# Shaping a minibinder against rabbit zinc finger protein 717

Target, from Oryctolagus cuniculus zinc finger protein 717: MAFEDLAVYFTWEEWQNMNKAQKILYRDEMLETYSSLLFLGHCITKPDLIFKLEQGAEPWMVSEFLNQNLPVKPYECNNCGKAFSYKSQLIIHQRIHTGEKP

Starting binder, 82 residues: QIRSIITRALKKMAEIAQYAKYLIKKSSSSSSSSLSIRLEMKFLLLEVRKEAIKEMKKKGISKSDIFKAKIMLSKKAAKLLQ

Computed backbone of the complex, before any changes:
Amino acid sequence: MAFEDLAVYFTWEEWQNMNKAQKILYRDEMLETYSSLLFLGHCITKPDLIFKLEQGAEPWMVSEFLNQNLPVKPYECNNCGKAFSYKSQLIIHQRIHTGEKP
Amino acid sequence: QIRSIITRALKKMAEIAQYAKYLIKKSSSSSSSSLSIRLEMKFLLLEVRKEAIKEMKKKGISKSDIFKAKIMLSKKAAKLLQ
């Protein structure tokens, strides 16, 4: 049972027409699906889609990567000051702070 | 009890996909309308799965059984989108 059989994929055109809430819902559902596969021991290798979503890369962001107008690391963690190239990297990173004591 | 939740979700998914494909076929005048309908179909299928999982959690169904159900619903959704 491979993750790719369970995932929902969007074309570049579809992704461009998604609002922020739709993109967040999609990412959360795909990450949860991968986490569930790991919990049951069904997945050994991290899928490329999951790798992209964890880094904040969109599954089809090739054109945005080819466009070098974006800042290198615009997303900075307010807790520890680490900077990330993608917002979702910051969001995932910030999860390490939810269980930490001051 | 988990079986009835899964059956209702599968039926909803099939109905959503059937209606969306019908609307796409009727919408011959604009590729942007077809794109909007396909996008909405994908999110409606994800929402059906999400609500089914939420109902299973409310009923105290085990994490293992919920995961198995999620796999079944995800396979259905992926197949409907092909």

The site is a largely helical stretch near the start of the target sequence. Binder helix 2 lies against target Val8, Phe10, Met18 and Leu25 and the acidic Glu13, Glu14 and Glu29. Binder helix 3 meets target Met1, Leu6, Glu32, Ser36, Leu37 and Leu40.

All structures and changes in binding here come from computation, not experiment. Each design mutates the reference, meaning the best binder so far, and is compared with it. Mutations always name binder positions.

## 1. L35M+L39N+E40T

In helix 2, Leu35 touches target Glu13 and Glu14, Leu39 covers target Phe10, Glu14, Asn17 and Met18, and Glu40 grazes target Gln22. The design ranks worse and is dropped. It yields no reliable pose, but a polar asparagine plausibly suits the Phe10 and Met18 surface poorly.

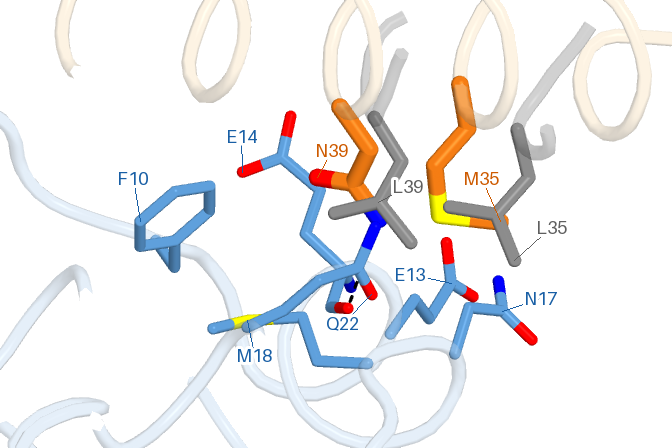
L39N and L35M near target Phe10, Glu13, Glu14, Asn17 and Met18, with old side chains gray, new ones orange and target residues blue. Only one of the repeated predictions is pictured each time, with dashes for its possible hydrogen bonds; the discussion ignores those that don't recur across predictions.

## 2. I53K+K68R

Neither Ile53 in helix 2 nor Lys68 in helix 3 makes lasting contact with the target. This pair is predicted to bind better and becomes the reference. Lys53 forms a salt bridge with target Glu32, Arg68 reaches target Leu40, and binder Ser64 gains target Phe39. Both mutations seem to extend the interface, so neither takes sole credit.

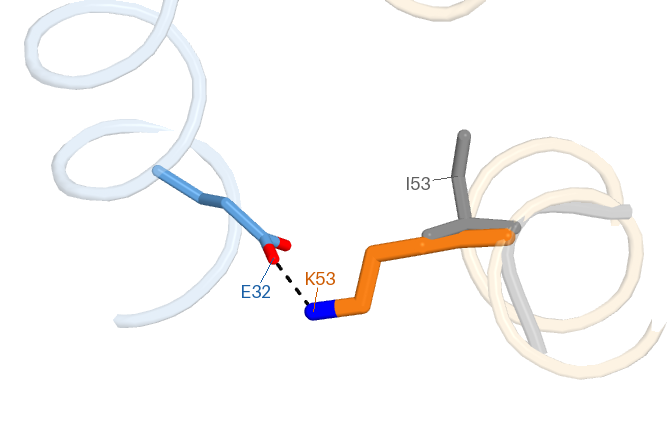
I53K beside target Glu32, with the old binder laid onto the new pose.

## 3. L39H+L46K

Leu39 still covers target Phe10 and Met18, while Leu46, further along helix 2, sits against target Val8, Tyr26 and Glu29. The result ranks far worse, and the reference stands. No pose can be trusted; placing polar or charged groups on two partly hydrophobic patches is a likely cost.

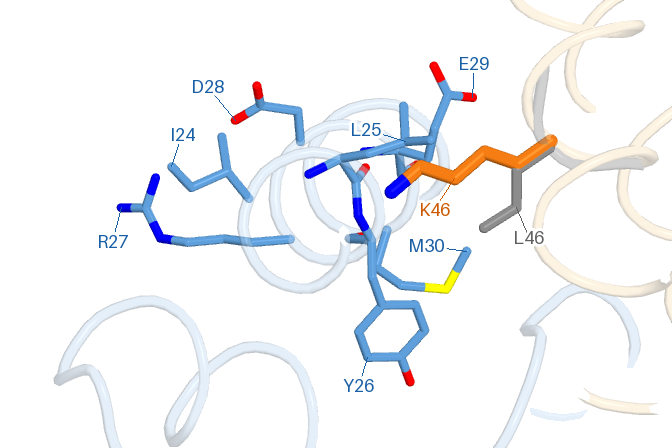
L46K near target Leu25, Tyr26, Glu29 and Met30, with the variant laid onto the earlier design's pose.

## 4. L39I+F67H

Leu39 changes along with helix 3's Phe67, which rests on target Ser36, Phe39 and Leu40. Predicted binding is better, and both mutations are kept. His67 retains those neighbours and adds a hydrogen bond to Ser36, which phenylalanine's ring cannot make. Ile39 stays hydrophobic but touches only target Glu14 and Asn17. The new bond may explain the gain, though it is not tested alone.

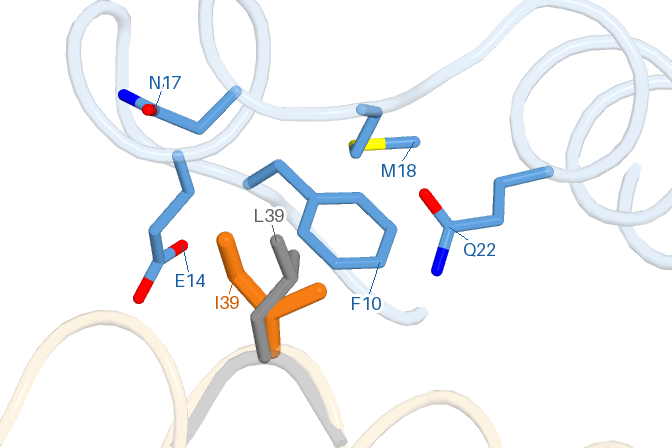
L39I among target Phe10, Glu14, Asn17, Met18 and Gln22.

## 5. F43P+I71Q

Phe43 in helix 2 contacts target Phe10, Met18, Gln22, Leu25 and Tyr26; Ile71 in helix 3 contacts target Met1, Leu6, Ser36 and Leu37. The design is predicted to bind far worse and is discarded, with no dependable pose. Proline disrupts helices and glutamine makes a hydrophobic contact polar, so either could be responsible.

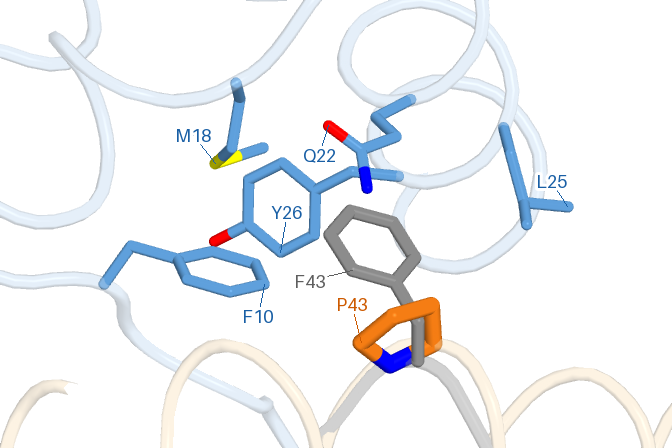
F43P near target Phe10, Met18, Leu25 and Tyr26, with the variant laid onto the earlier design's pose.

## 6. A78V

Ala78, late in helix 3, touches target Leu6. The ranking is about the same, so alanine stays. Valine also reaches target Asp5 and Ala7, while binder Leu35 loses target Asn17. More contacts at one position need not mean a better design.

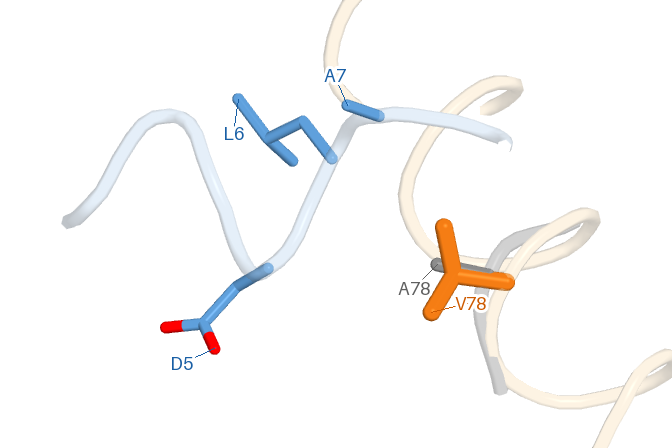
A78V beside target Asp5, Leu6 and Ala7.

## 7. K58R

Lys58 in helix 2 has no regular partner on the target. Predicted binding hardly changes, and the mutation is not kept. Arginine preserves the charge and likewise stays clear of the target.

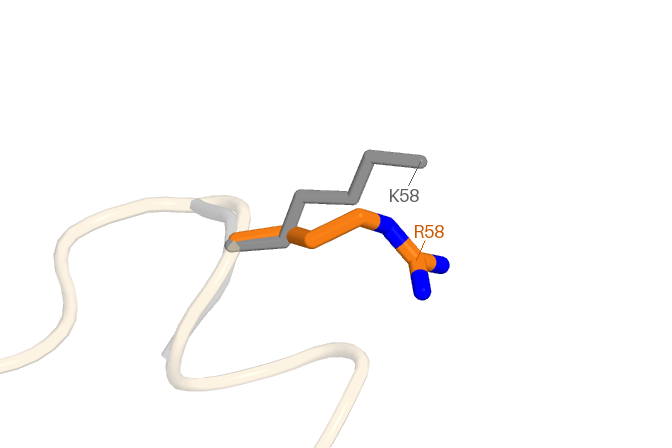
K58R with the old binder laid onto the new pose and no target residue close enough to draw.

## 8. E47Q+K50N+L81Y

In helix 2, Glu47 brushes target Leu25, and Lys50 brushes target Leu25 and Glu29. Leu81, at the end of helix 3, meets target Val8. Together the mutations rank worse and are set aside. Gln47 and Tyr81 keep the same partners, and Asn50 rests against Glu29. The contacts explain little, though losing a positive charge beside Glu29 may matter.

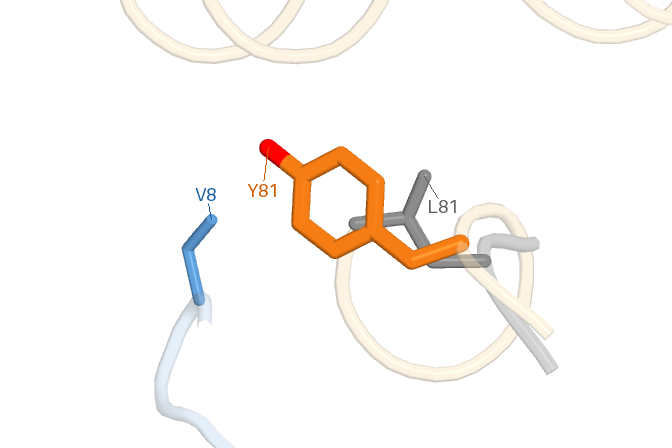
L81Y next to target Val8.

## 9. F43L+K70R

Phe43 spans the patch around target Phe10 and Leu25, and Lys70 in helix 3 forms salt bridges with target Glu29 and Glu32. This design ranks better and takes over as the reference. Leu43 keeps target Phe10, Gln22 and Leu25, while binder Leu46 regains target Tyr26. Arg70 bridges only to Glu29 but still touches Glu32. The smaller leucine may let helix 2 settle more comfortably, although arginine could equally contribute.

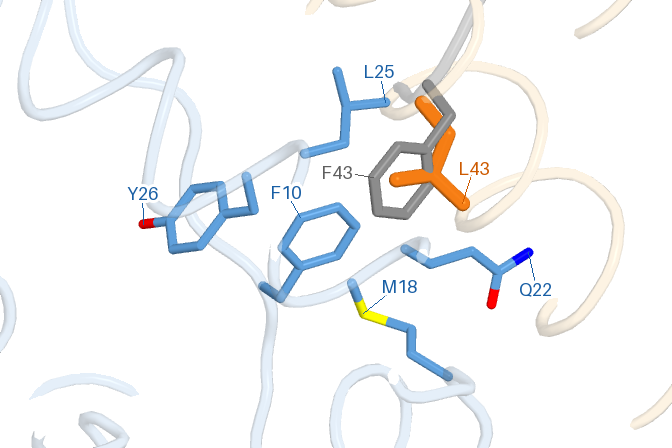
F43L among target Phe10, Met18, Gln22, Leu25 and Tyr26.

## 10. E47Q+K58R+S74A

Glu47 now lies against target Leu25, Lys58 remains away from the interface, and Ser74 in helix 3 touches target Leu6. The combination is predicted to bind better, so all three carry forward. Gln47 only grazes Leu25, Arg58 finds no partner, and Ala74 lightly meets target Leu6 and Thr33. Contacts do not explain the gain. Alanine may stabilize the helix, and removing Glu47's charge may suit an acidic site.

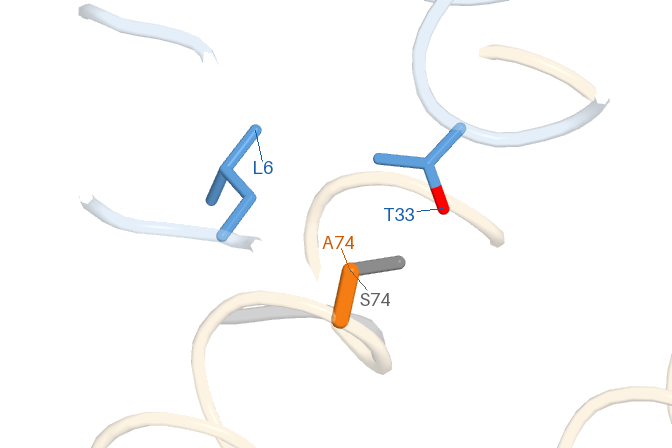
S74A near target Leu6 and Thr33.

## 11. A74I+K75R+L81Y

Along helix 3, Ala74 skims target Leu6 and Thr33, Lys75 touches Leu6, and Leu81 touches target Val8. The design ranks worse, leaving the reference in place. Ile74 presses on both neighbours, Arg75 adds target Met1, and Tyr81 keeps Val8. However, binder Lys63 loses target Phe39 and binder Ala78 loses Leu6, suggesting that the added bulk shifts the helix.

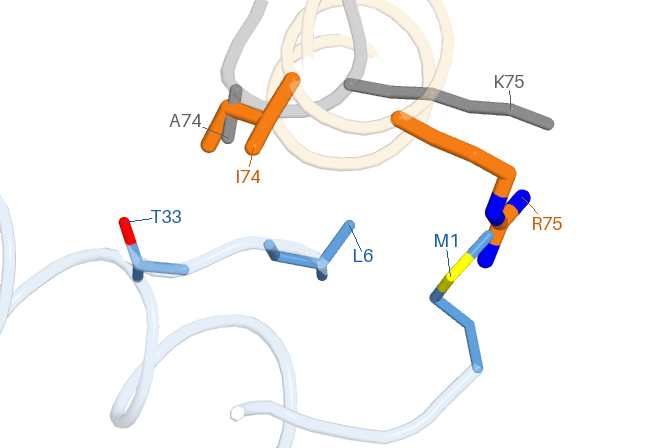
K75R and A74I near target Met1, Leu6 and Thr33.

## 12. K42Y+L46N

Lys42 in helix 2 lies across target Val8 and Phe10, hydrogen bonds to the backbone of target Tyr9, and forms a salt bridge with target Glu14. Leu46 contacts target Val8, Leu25, Tyr26 and Glu29. Predicted binding is worse, and neither mutation is kept. Tyr42 touches Val8, Phe10 and Tyr26 but makes neither polar bond, while Asn46 only skims Leu25 and Glu29. Binder Arg38 picks up the Tyr9 backbone, apparently without making up for these losses.

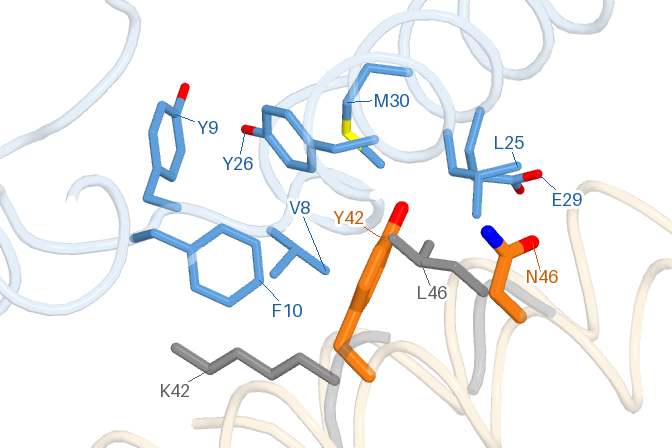
K42Y and L46N among target Val8, Tyr9, Phe10, Leu25, Tyr26 and Glu29.

## 13. I39A+L46Y

Ile39 touches target Glu14 in the reference, and Leu46 sits between target Val8, Leu25, Tyr26 and Glu29. This pair ranks far worse and is dropped. Ala39 meets target Phe10 and Glu14. Tyr46 bonds to the Val8 backbone and adds target Phe10 and Met30, yet binder Leu35, Arg49 and Ile71 each lose a contact. The large ring may wedge the surfaces apart, or alanine may fill too little space.

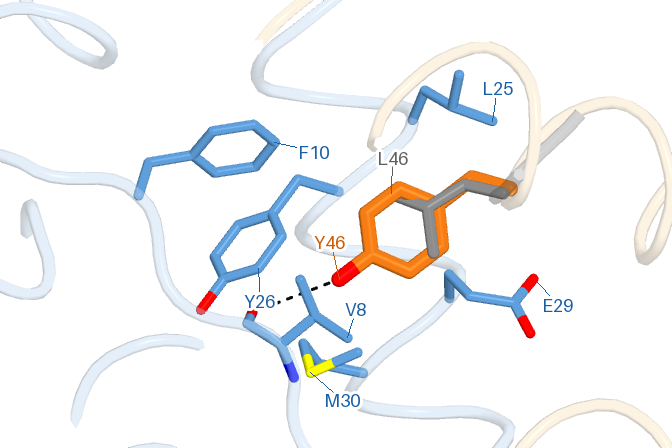
L46Y among target Val8, Phe10, Leu25, Tyr26, Glu29 and Met30.

## 14. R49Q

Arg49 in helix 2 forms a salt bridge with target Glu29 and a hydrogen bond with target Thr33. The mutant is predicted to bind better and becomes the reference. Gln49 only brushes those two residues, but binder Lys50 now contacts Glu29 and binder Arg70 bonds to its backbone. This lone mutation earns the credit, perhaps by relieving crowding among positive side chains. A salt bridge is not automatically worth keeping.

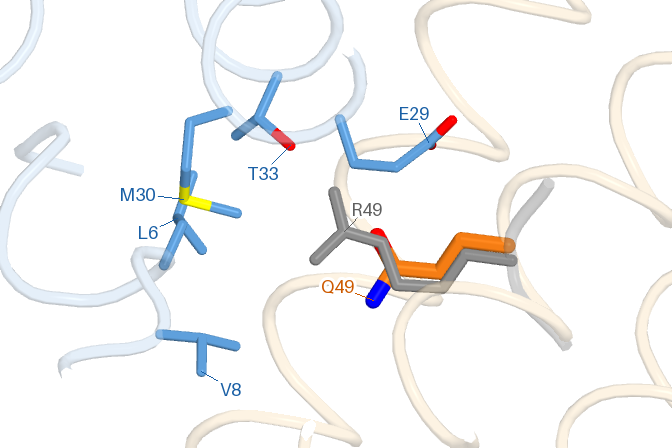
R49Q near target Leu6, Val8, Glu29, Met30 and Thr33.

## 15. I24L+I71L

Ile24 in helix 1 is off the interface, whereas Ile71 contacts target Met1, Leu6, Ser36 and Leu37. The design ranks about level with the reference, which stays. Leu24 remains uninvolved, and Leu71 trades Leu6 for target Leu40. That patch appears to accept either aliphatic shape.

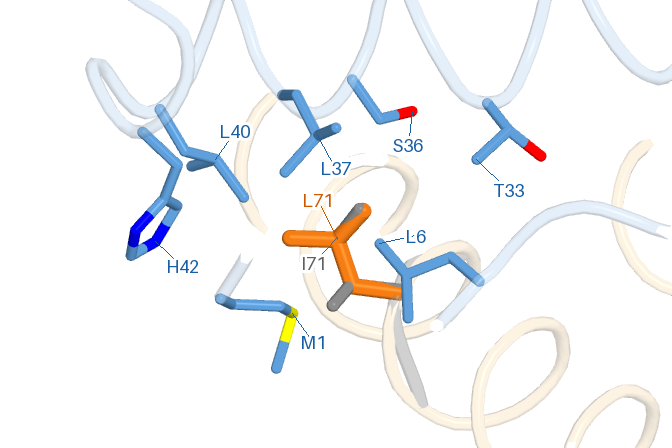
I71L near target Met1, Leu6, Ser36, Leu37 and Leu40, with the old binder laid onto the new pose.

## 16. I24L+A78V

The distant Ile24 changes together with Ala78, the neighbour of target Leu6. No real difference in binding is predicted, and neither mutation is adopted. Leu24 has no partner, and Val78 again adds target Asp5 and Ala7 without evident benefit.

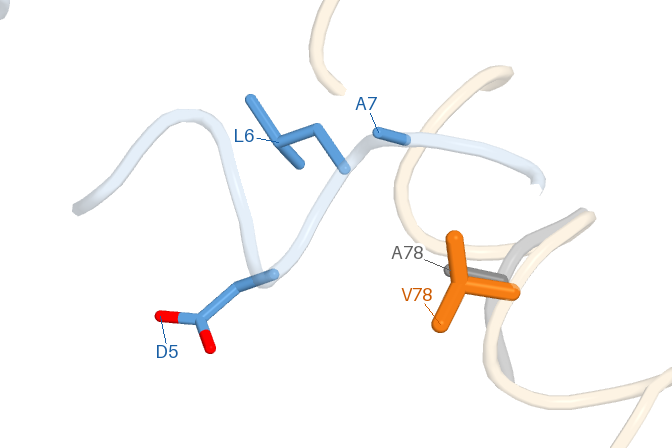
A78V against target Asp5, Leu6 and Ala7.

## 17. K76M+A78V

Lys76 in helix 3 makes no sustained target contact, while Ala78 meets target Leu6. The ranking scarcely moves, so the reference holds. Met76 stays off the interface, and Val78 touches target Asp5 and Leu6. Position 78 seems indifferent to this small increase in size.

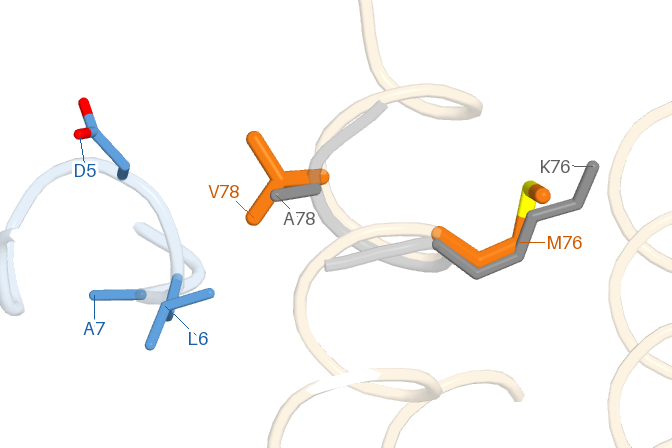
A78V and K76M, with target Asp5, Leu6 and Ala7.

## 18. L35M+K50R

Leu35 lies along target Glu13, Glu14 and Asn17, and Lys50 against target Glu29. Predicted binding is essentially unchanged, and the pair is not kept. Met35 keeps the same partners. Arg50 touches target Leu25 and forms salt bridges with target Asp28 and Glu29, which may gain little if exposed to water.

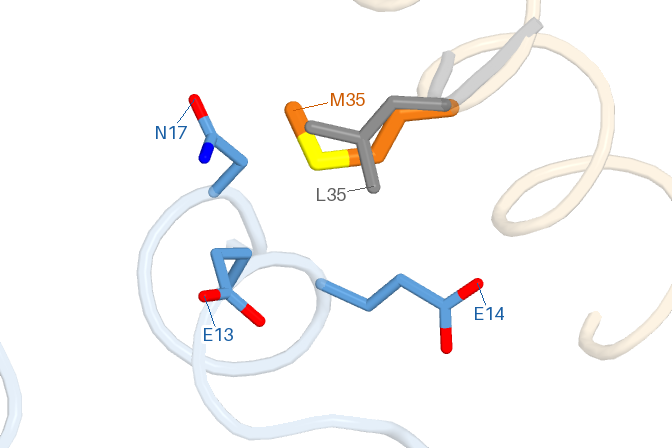
L35M beside target Glu13, Glu14 and Asn17.

## 19. L35N+S64E+L81M

Leu35 covers target Glu13, Glu14 and Asn17, Ser64 in helix 3 meets target Phe39, and Leu81 meets target Val8. The design ranks worse and is dropped. Asn35 trades its packing for a hydrogen bond to Glu13, while Glu64 and Met81 keep their partners. Lost packing or extra negative charge near an acidic site could explain the decline.

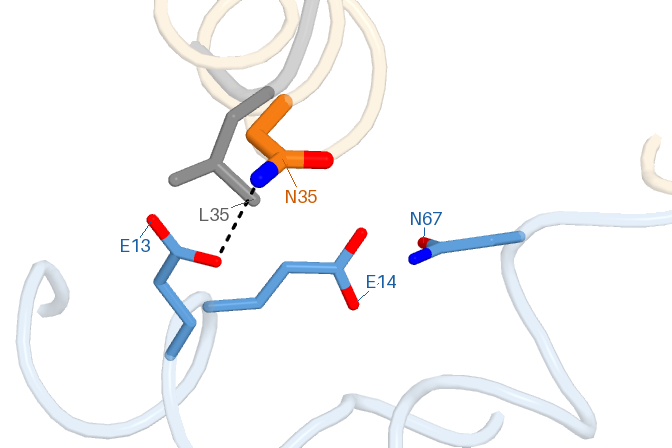
L35N with target Glu13, Glu14 and Asn67, the old binder laid onto the new pose.

## The best design

Design 14 is the best overall. It ranks far better than the start, with a confidently predicted interface, and carries L39I+F43L+E47Q+R49Q+I53K+K58R+F67H+K68R+K70R+S74A.

Final binder: QIRSIITRALKKMAEIAQYAKYLIKKSSSSSSSSLSIRIEMKLLLLQVQKEAKKEMKRKGISKSDIHRARIMLAKKAAKLLQ

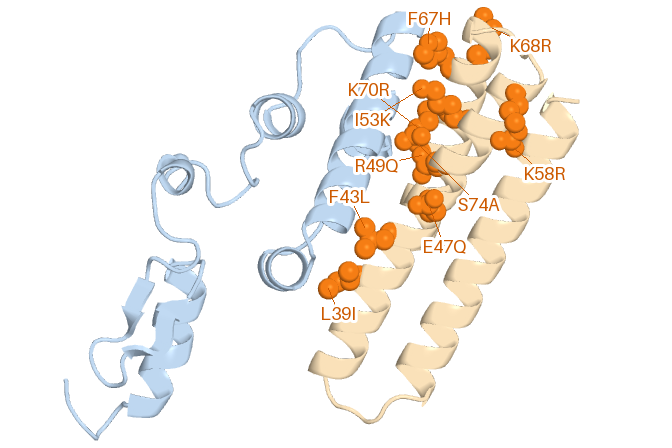
The whole final complex, with the target pale blue, the binder pale orange and side chains that differ from the start as orange spheres.

## What this target wants

The predictions favor medium-sized aliphatic side chains along binder helix 2: leucine or methionine at 35, isoleucine at 39, and leucine at 43 and 46. Together these cover target Val8, Phe10, Met18, Leu25, Tyr26 and nearby polar residues. On helix 3, isoleucine or leucine at 71 suits target Met1 and Leu37, with alanine at 74, a small residue at 78 and leucine at 81.

The favored polar contacts are specific: binder Lys42 with target Glu14 and the Tyr9 backbone, binder Lys53 with target Glu32, binder Arg70 with target Glu29, and binder His67 with target Ser36. Binder Arg68 extends the interface to target Leu40. At 49, neutral glutamine ranks above arginine, the only gain traced to one mutation.

Most warnings come from combined mutations and are less certain. The predictions argue against polar replacements at 35, 39, 46 and 71, alanine at 39, proline at 43, tyrosine at 42, 46 or 81, and bulk at 74. They reward fit across both helices more consistently than extra contacts at any one position.